The target was the bacterial ribonuclease VapC.

Target sequence: MMRVMLDTSAYSAFMRGHPELAHALQQADEIYLNAVIVGELLAGFMRGKYRKKNQLELQQFLASPRVSIVDINEETAERYAVILDALWKAGTPIPTNDIWIAASAMQHGCRLLSADAHYQKVGQIIVGHFEAS

Starting minibinder: SKKDAVRAIVKFKRGVLADYKAKGLPLTKELKKDFKELKKLAKQFLALDDTESEEGKEIHDKIGDKVRSMTFKYVLN

Here is the predicted structure of the unmutated complex.
Amino acid sequence: MMRVMLDTSAYSAFMRGHPELAHALQQADEIYLNAVIVGELLAGFMRGKYRKKNQLELQQFLASPRVSIVDINEETAERYAVILDALWKAGTPIPTNDIWIAASAMQHGCRLLSADAHYQKVGQIIVGHFEAS
Amino acid sequence: SKKDAVRAIVKFKRGVLADYKAKGLPLTKELKKDFKELKKLAKQFLALDDTESEEGKEIHDKIGDKVRSMTFKYVLN
């Protein structure tokens, strides 16, 4: 059973047709986003030229049988605290939204697919790093 | 690199084929046509001297559009 989580960079790369991401989704049994990821995507769409098209495409993606939005809850918050404490002790802070995304990945046992090097500092998760281009 | 991109396309194709074989699903005419078109685009991309040219970017975009379409049809359905 392989679970993956897509951050904003991974979703965007998939929508550009990045073959490595397409292959990763083929291999995954379950594909997860959380509310932070969805919020970042929606906010980005509001600032862009193609808001309605991008919103419809996200709706299509989320409607797929293997795709789920997972809740941020008390278990997520517990993992957030563990990750934040470790980052502070290491002197390697990352943006708050990234900590919540990493906490969701940890909670659900997901490999986090991302082009963002920040996640390499989070020892509690497995990162599937890819080059965005 | 263009070679890495083409290898990723090959892995994607093999994944779809393996999944269909495991589930006993037939290779439809539509699926075969989509693979043929993707293979043609990959060959064109690999043959380019400069993938950052206008032609290279256009082919890269077409590959992306095809891969995304095939993923919705055959992977995420």
């Amino acid at each position: 059973m392989m679970r993956v989580m897509l951050d904003t960079s991974a979703y965007s790369a998939f929508m550009r047709g990045h073959p490595e991401l397409a292959h990763a989704l083929q291999q995954a049994d379950e594909i997860y986003l959380n509310a932070v990821i969805v919020g970042e995507l929606l906010a980005g769409f509001m600032r862009g030229k193609y808001r309605k098209k991008n919103q419809l495409e996200l709706q299509q993606f989320l409607a797929s049988p293997r795709v789920s939005i997972v809740d941020i809850n008390e278990e997520t918050a517990e993992r957030y605290a563990v990750i934040l404490d470790a980052l502070w002790k290491a002197g390697t802070p990352i943006p708050t939204n990234d900590i919540w995304i990493a906490a969701s990945a940890m909670q659900h046992g997901c490999r986090l697919l991302s082009a963002d090097a920040h996640y390499q500092k989070v020892g509690q998760i497995i990162v599937g790093h890819f080059e965005a281009s | 690199s263009k070679k890495d991109a083409v290898r990723a396309i090959v892995k994607f194709k093999r994944g779809v084929l393996a999944d269909y074989k495991a589930k006993g699903l037939p290779l439809t005419k539509e699926l075969k046509k989509d693979f043929k078109e993707l293979k043609k685009l990959a060959k064109q991309f690999l043959a380019l001297d400069d993938t950052e040219s206008e032609e290279g970017k256009e082919i890269h975009d077409k590959i992306g559009d095809k891969v995304r379409s095939m993923t919705f049809k055959y992977v995420l359905n």

Every structure and binding outcome here came from prediction, and nothing was measured.

Round 1 made K11Y and G64A in the starting design. The binder's K11, in helix 1, lay against the target's H23 and made a backbone hydrogen bond to it, while G64, in helix 3, grazed the target's R16 and G17. Against the parent, the variant lost heavily on predicted affinity. It could not be placed reliably on the target, so neither mutation could be singled out.

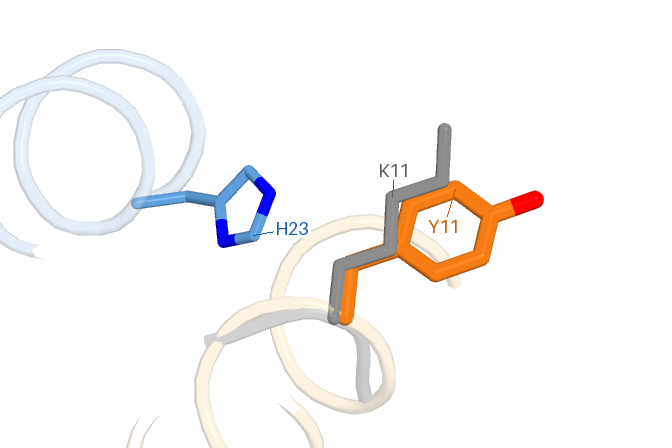
K11Y beside the target's H23, with the old side chain in gray, the new one in orange and target residues in blue. In every panel, a dashed line is a polar contact in that particular model; only those that persist from model to model count as bonds in the text.

Round 2 combined K11I with F12E, changing the neighboring binder residues that rested on the target's H23 and A22, respectively. The modelled result was a large regression from the parent. No dependable pose emerged. Putting a charged glutamate where a ring had covered a small nonpolar residue may have been costly, though K11I could also have contributed.

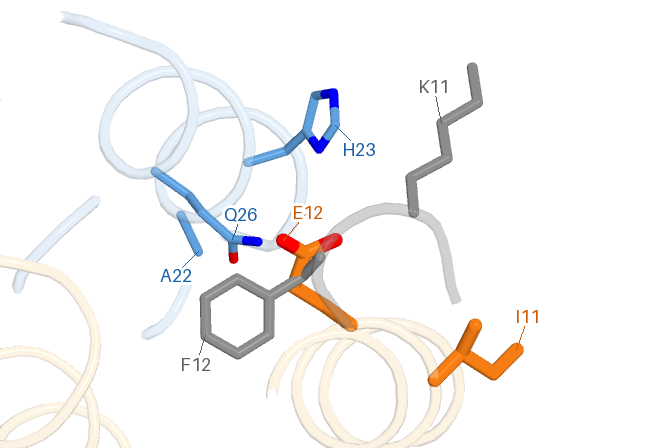
F12E and K11I with the target's A22, H23 and Q26.

Round 3 paired K11Q, again at the contact with the target's H23, with N77W at the binder's C-terminus, where asparagine brushed the target's S64 and P65. Grafting these onto the parent loosened its predicted grip. The binding mode was uncertain. All three replacements of K11 had now fared poorly, but each had come with a second mutation.

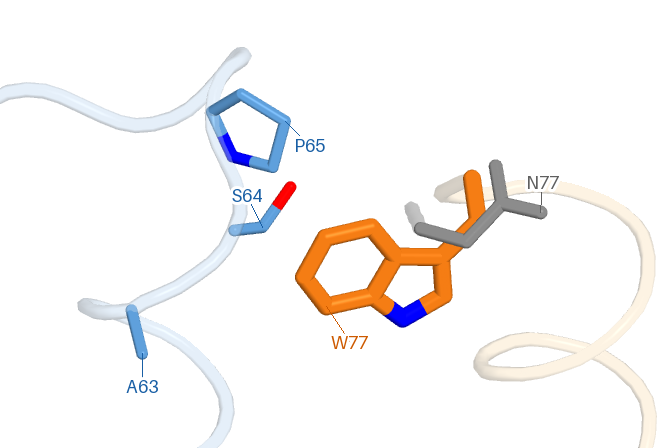
N77W with the target's A63, S64 and P65.

Round 4 introduced H60K and N77P. The binder's H60, in helix 3, had no consistent contact with the target, and N77 only skimmed the target's S64 and P65. In the prediction, the mutant looked like a large improvement, and it became the parent. K60 also made no lasting contact, P77 lightly touched the target's P65, and the binder's L76 lost its contact with the target's F14. These contacts did not explain the gain. Proline may have stiffened the tail, or lysine may have suited the helix better, but the two were never separated.

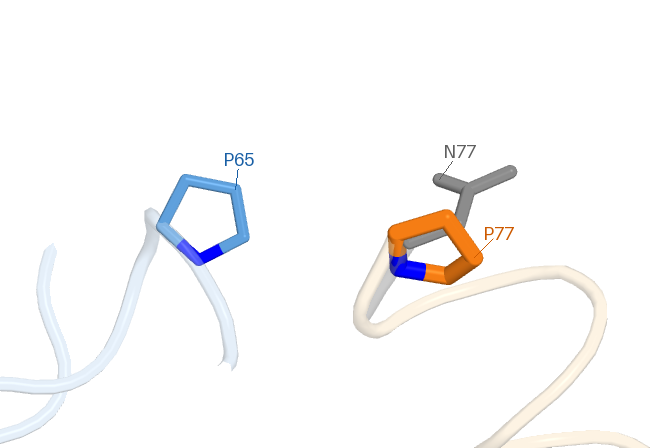
N77P next to the target's P65.

Round 5 tried A5W and V16N in helix 1, where A5 just reached the target's P19 and V16 just reached its Q26. With this pair included, the binder was expected to underperform the parent by a wide margin. Its position on the target was unresolved. Tryptophan adds considerable bulk and asparagine is a poor helix former, so either might have disturbed this helix.

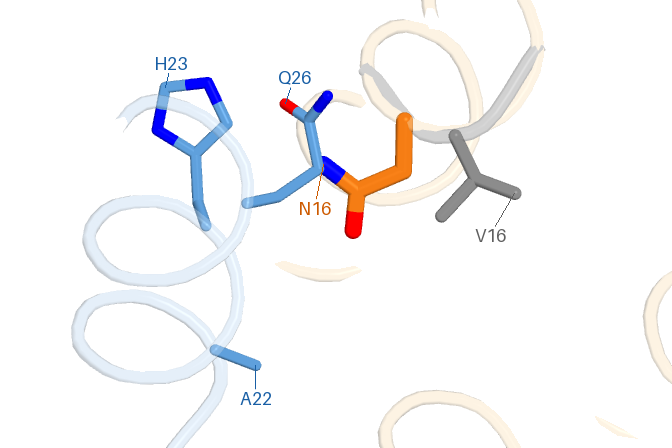
V16N, laid onto the parent's pose, with the target's A22, H23 and Q26.

Round 6 made I9Q and L76F. The binder's I9 sat against the target's P19, and L76, in the tail, nestled against the target's F61 and S64, with a backbone hydrogen bond to S64. The variant fell far behind the parent on computed affinity. No reliable complex was obtained. Glutamine may have weakened a nonpolar contact, or the rigid ring may have fitted poorly in the leucine's space.

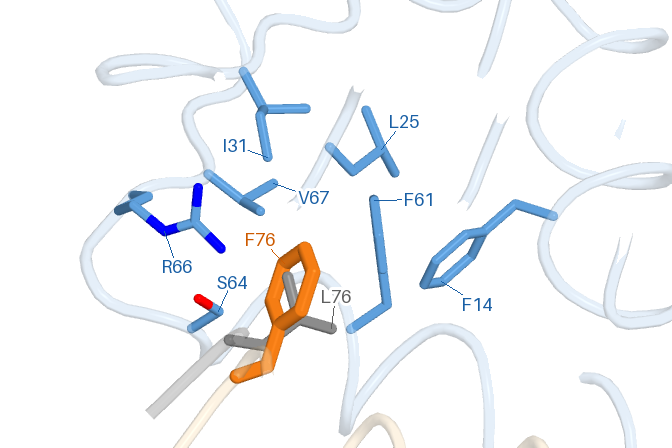
L76F among target residues including F14, L25, I31, F61, S64 and R66.

Round 7 combined G15D and V75A. Both binder positions met the target's Q26, G15 through a backbone hydrogen bond and V75 through packing, and V75 also made a backbone hydrogen bond to the target's R66. The prediction was a steep step down from the parent. The pose was left in doubt. Glycine probably let helix 1 approach closely, which aspartate could hinder, while alanine offered less surface than valine.

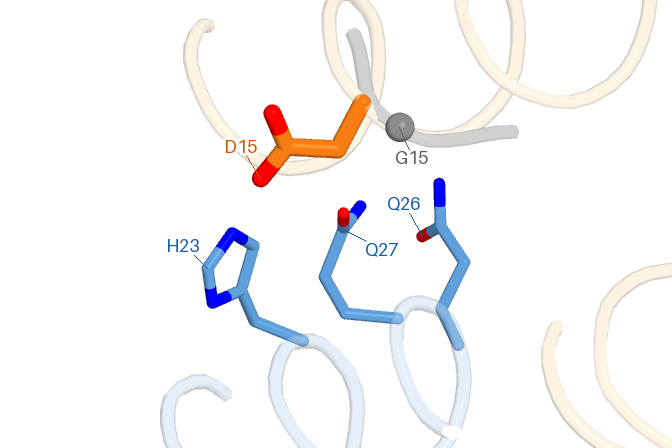
G15D with the target's H23, Q26 and Q27.

Round 8 paired A8R with F72L. The binder's A8 lay against the target's P19 and E20, and F72, in helix 3, sat among the target's F14, M15, Q60 and F61. Adding these mutations greatly weakened the parent's modelled hold. The variant had no trustworthy placement. Leucine may have underfilled the largely hydrophobic site, and arginine may have been too long for a close contact, even with the acidic E20 nearby.

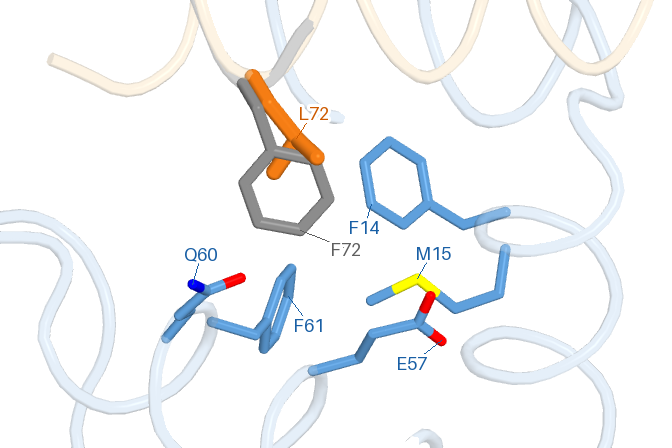
F72L with the target's F14, M15, E57, Q60 and F61.

Round 9 made F12Y alone, at a binder ring that by then lay across the target's A22 and H23. The mutant looked like an improvement in predicted binding and became the parent, retaining H60K and N77P. Y12 kept both contacts and also reached the target's Q26. The added hydroxyl probably extended the ring toward a polar neighbor without sacrificing its packing, although no hydrogen bond was seen.

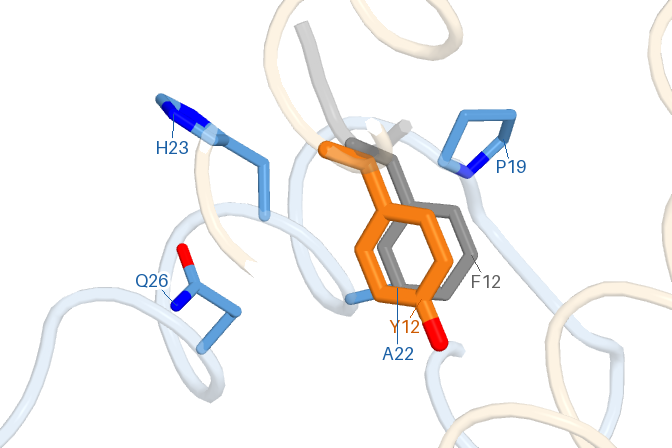
F12Y with the target's P19, A22, H23 and Q26.

Round 10 tried D19L and V75Y. The binder's D19 was at the fringe of the target's Q26, while V75 pressed against that residue and made its backbone bond to the target's R66. Carrying both mutations, the binder was expected to trail the parent badly. It found no convincing pose. Tyrosine may have been too large for the valine's place, though the loss of the aspartate could also have mattered.

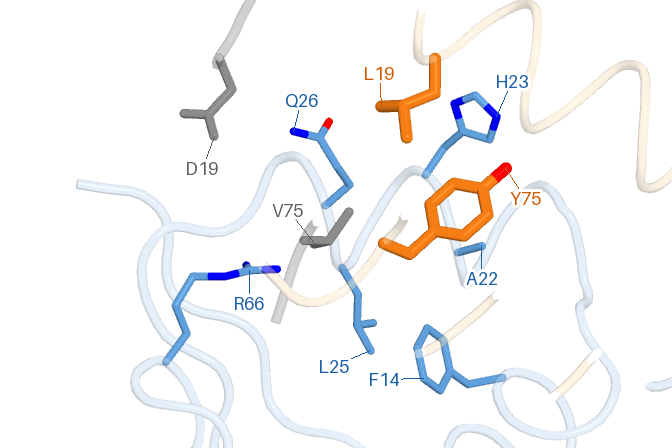
V75Y and D19L with target residues including F14, L25, Q26 and R66.

Round 11 introduced A5S and T71I. The binder's A5 grazed the target's P19, and T71, in helix 3, rested on the target's F14. Compared with the parent, the variant lost a great deal of predicted affinity. S5 made no regular contact, I71 touched the target's F14 and M15, and the pose shifted. The binder's V75 gained the target's F14, and its D65 formed a salt bridge with the target's K53, but its R68 came close to that same positive charge. The binder's A8 and I9 also left the target's P19, and its K11 left H23. The new contacts apparently did not make up for loosening helix 1.

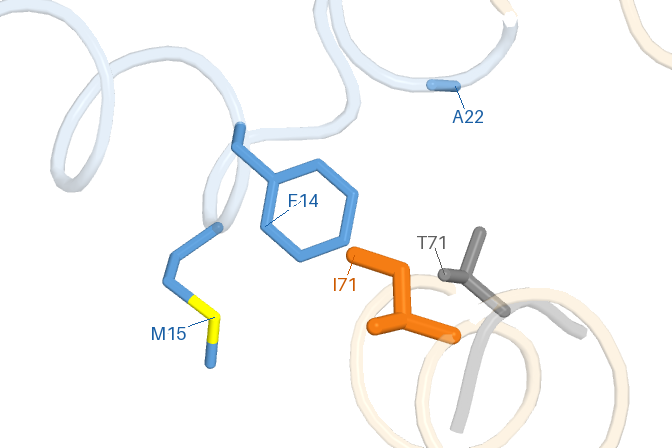
T71I with the target's F14, M15 and A22.

Round 12 combined Y12I and R68L. The binder's Y12 spanned the target's A22, H23 and Q26, while R68 lay along the target's M15 and formed a salt bridge with its E57. Modelling showed a severe regression from the parent. No pose could be trusted. The pair removed both an aromatic ring and a positive charge, and either loss might have been responsible.

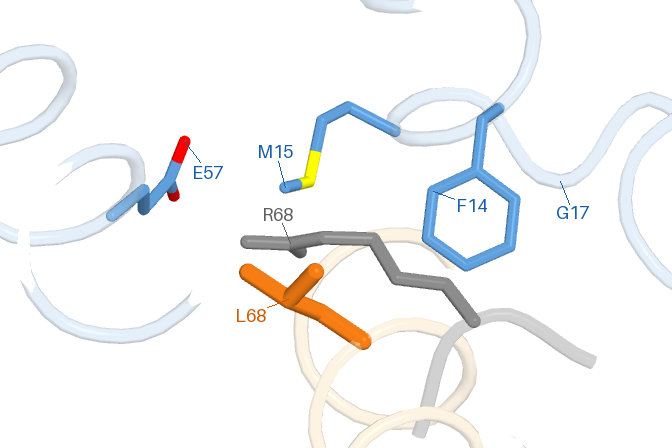
R68L with the target's F14, M15, G17 and E57.

Round 13 made T71G alone, removing a binder side chain that leaned on the target's F14. This left the predicted grip about unchanged, and the parent was kept. G71 hardly reached F14, but the binder's L76 regained contact with it, and the binder's K11 recovered its backbone hydrogen bond to the target's H23. The threonine thus seemed dispensable, perhaps because small adjustments elsewhere compensated.

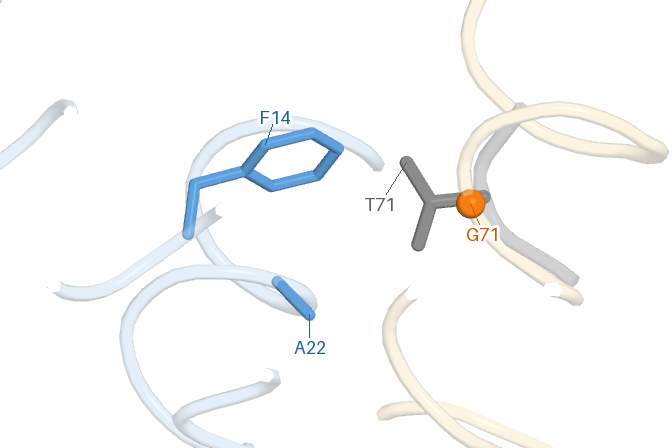
T71G with the target's F14 and A22.

Round 14 paired V16L, at the binder's glancing contact with the target's Q26, with T71Y, at its contact with the target's F14. In the model, the mutant looked like a step backward. L16 still only grazed Q26, whereas Y71 reached the target's F14, A22 and L25 and hydrogen bonded to its R66. The binder's V67 and L76 gained the target's P19 and Q60, respectively. However, the binder lost the contacts of Y12 with Q26 and F72 with F61, along with the backbone bond from V75 to R66. The large ring may have displaced better interactions, though V16L could have shared the cost.

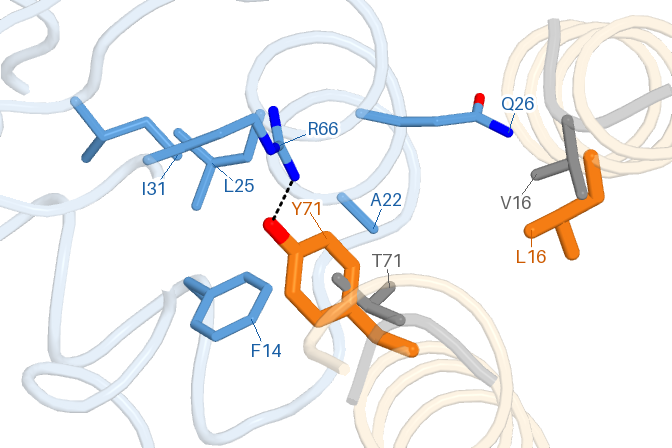
T71Y and V16L with the target's F14, A22, L25, Q26, I31 and R66.

Round 15 made V16I alone, slightly enlarging a binder residue that skimmed the target's Q26. With isoleucine there, the binder was expected to underperform the parent. I16 made no better contact, and the binder's Y12 lost Q26, as it had in the variant containing V16L. Extra bulk at position 16 probably interfered with the way the tyrosine, one helical turn away, met the target.

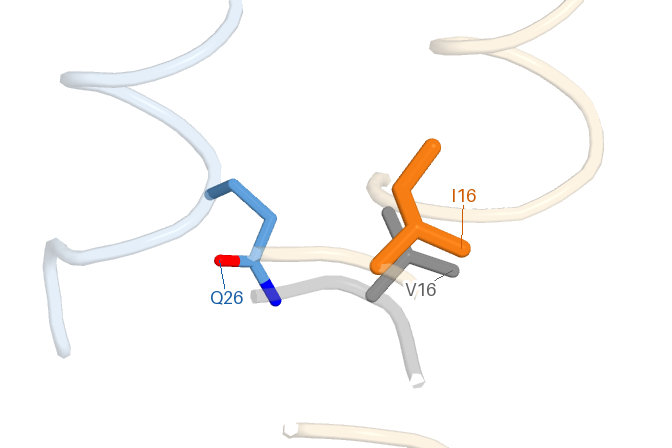
V16I beside the target's Q26.

Round 16 tried V16I, at the edge of the target's Q26, together with R68Q, where the binder's arginine lay along the target's M15 and paired with its E57. The variant lost to the parent by a wide margin on predicted affinity. I16 again grazed Q26, and the binder's Y12 again lost it. Q68 kept the M15 contact but made a hydrogen bond to E57 in place of the salt bridge. Since V16I alone had cost less, the additional drop pointed to R68Q and suggested that the charge mattered.

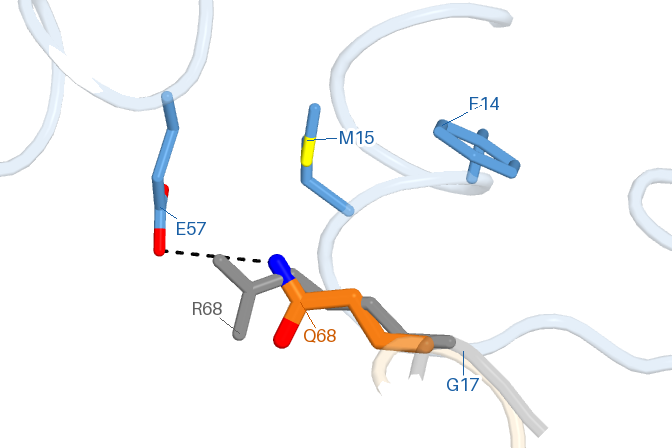
R68Q with the target's F14, M15, G17 and E57.

Round 17 combined Y12T and V75Y. The binder's Y12 covered the target's A22, H23 and Q26, and V75 contacted the target's Q26 and R66. The computed outcome was a large decline from the parent. As with the earlier variant carrying V75Y, the pose was uncertain. Threonine kept a hydroxyl but lacked the ring's reach, and tyrosine may have crowded position 75.

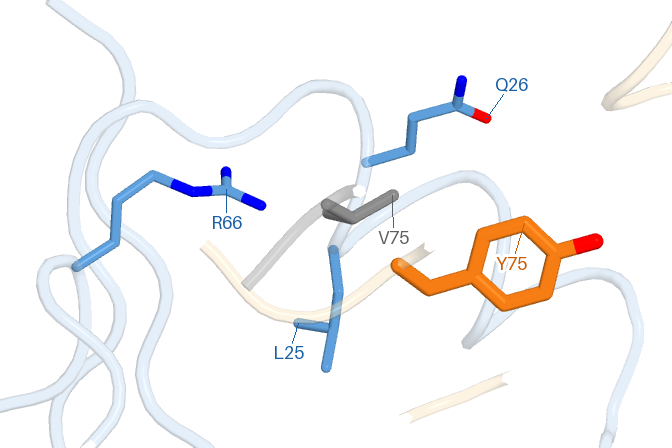
V75Y with the target's L25, Q26 and R66.

Round 18 introduced A5L and G64H at the margin of the interface, where the binder's A5 brushed the target's P19 and its G64 brushed the target's R16 and G17. Grafting them onto the parent sharply loosened its predicted grip. L5 settled against P19, and H64 lay against R16 and G17, hydrogen bonding to the R16 backbone. The binder's V67 and L76 gained the target's P19 and F14, respectively, and its K11 regained the backbone bond to H23. Yet the binder's Y12 lost the target's Q26, and its F72 lost F61. Bulk at the margin may have levered these rings out of their best positions.

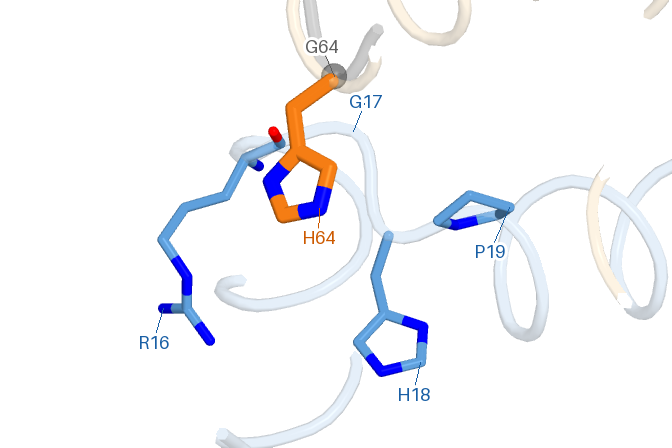
G64H with the target's R16, G17, H18 and P19.

Round 19 paired Y12F, at the ring covering the target's A22, H23 and Q26, with K13F, at a binder position that had no consistent target contact. In the prediction, the mutant looked like a long step backward. It could not be placed with any certainty. Undoing F12Y presumably explained part of the drop, but phenylalanine at 12 had supported a defined pose before, which suggested that K13F did further harm.

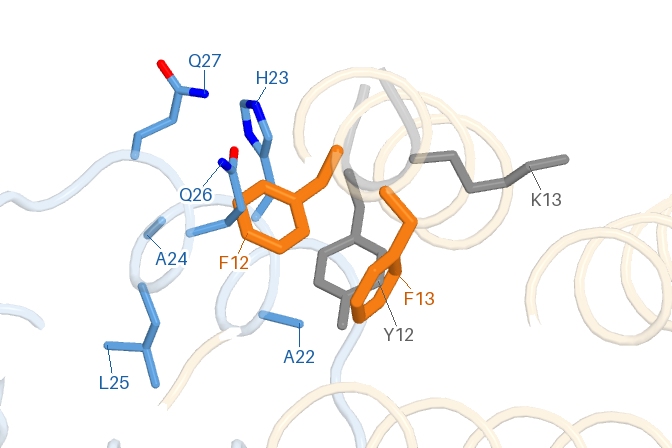
Y12F and K13F, laid onto the parent's pose, with the target's A22 through Q27.

The best design overall came from round 9 and carried F12Y, H60K and N77P. Its interface was modelled with confidence, and it was predicted to bind far better than the starting design.

Final minibinder: SKKDAVRAIVKYKRGVLADYKAKGLPLTKELKKDFKELKKLAKQFLALDDTESEEGKEIKDKIGDKVRSMTFKYVLP

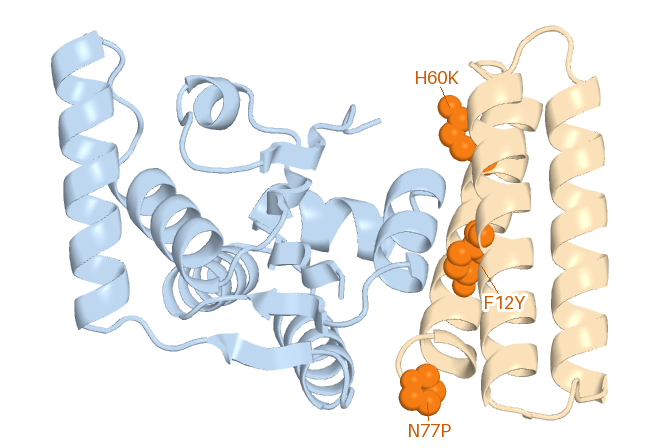
The whole final complex, with the target in pale blue, the binder in pale orange and side chains that differ from the start as orange spheres.

The predictions favored a binder that held VapC with two helices and a short tail. In helix 1, they favored tyrosine at 12, lying across the target's A22, H23 and Q26, with valine at 16 rather than anything larger. The best design also kept the nonpolar A8 and I9 against the target's P19, K11 against its H23, and G15 close to its Q26.

In helix 3, the predictions favored a positive side chain at 68 to pair with the target's E57. The binder's F72 filled the site formed by the target's F14, M15, Q60 and F61, while the binder's V67 met G17 and its aliphatic V75 and L76 provided packing and backbone bonds to R66 and S64. Position 71 tolerated threonine or glycine, and K60 and P77 were favored as a pair. Apart from positions 12, 16, 68 and 71, these preferences rested on modelled contacts and paired mutations, so they were less certain.

The predictions argued against removing the ring at 12 or the charge at 68 and, more tentatively, against adding bulk at 5, 64, 71 or 75. New contacts did not improve predicted binding when they came at the expense of those already made by the binder's helix 1 or F72.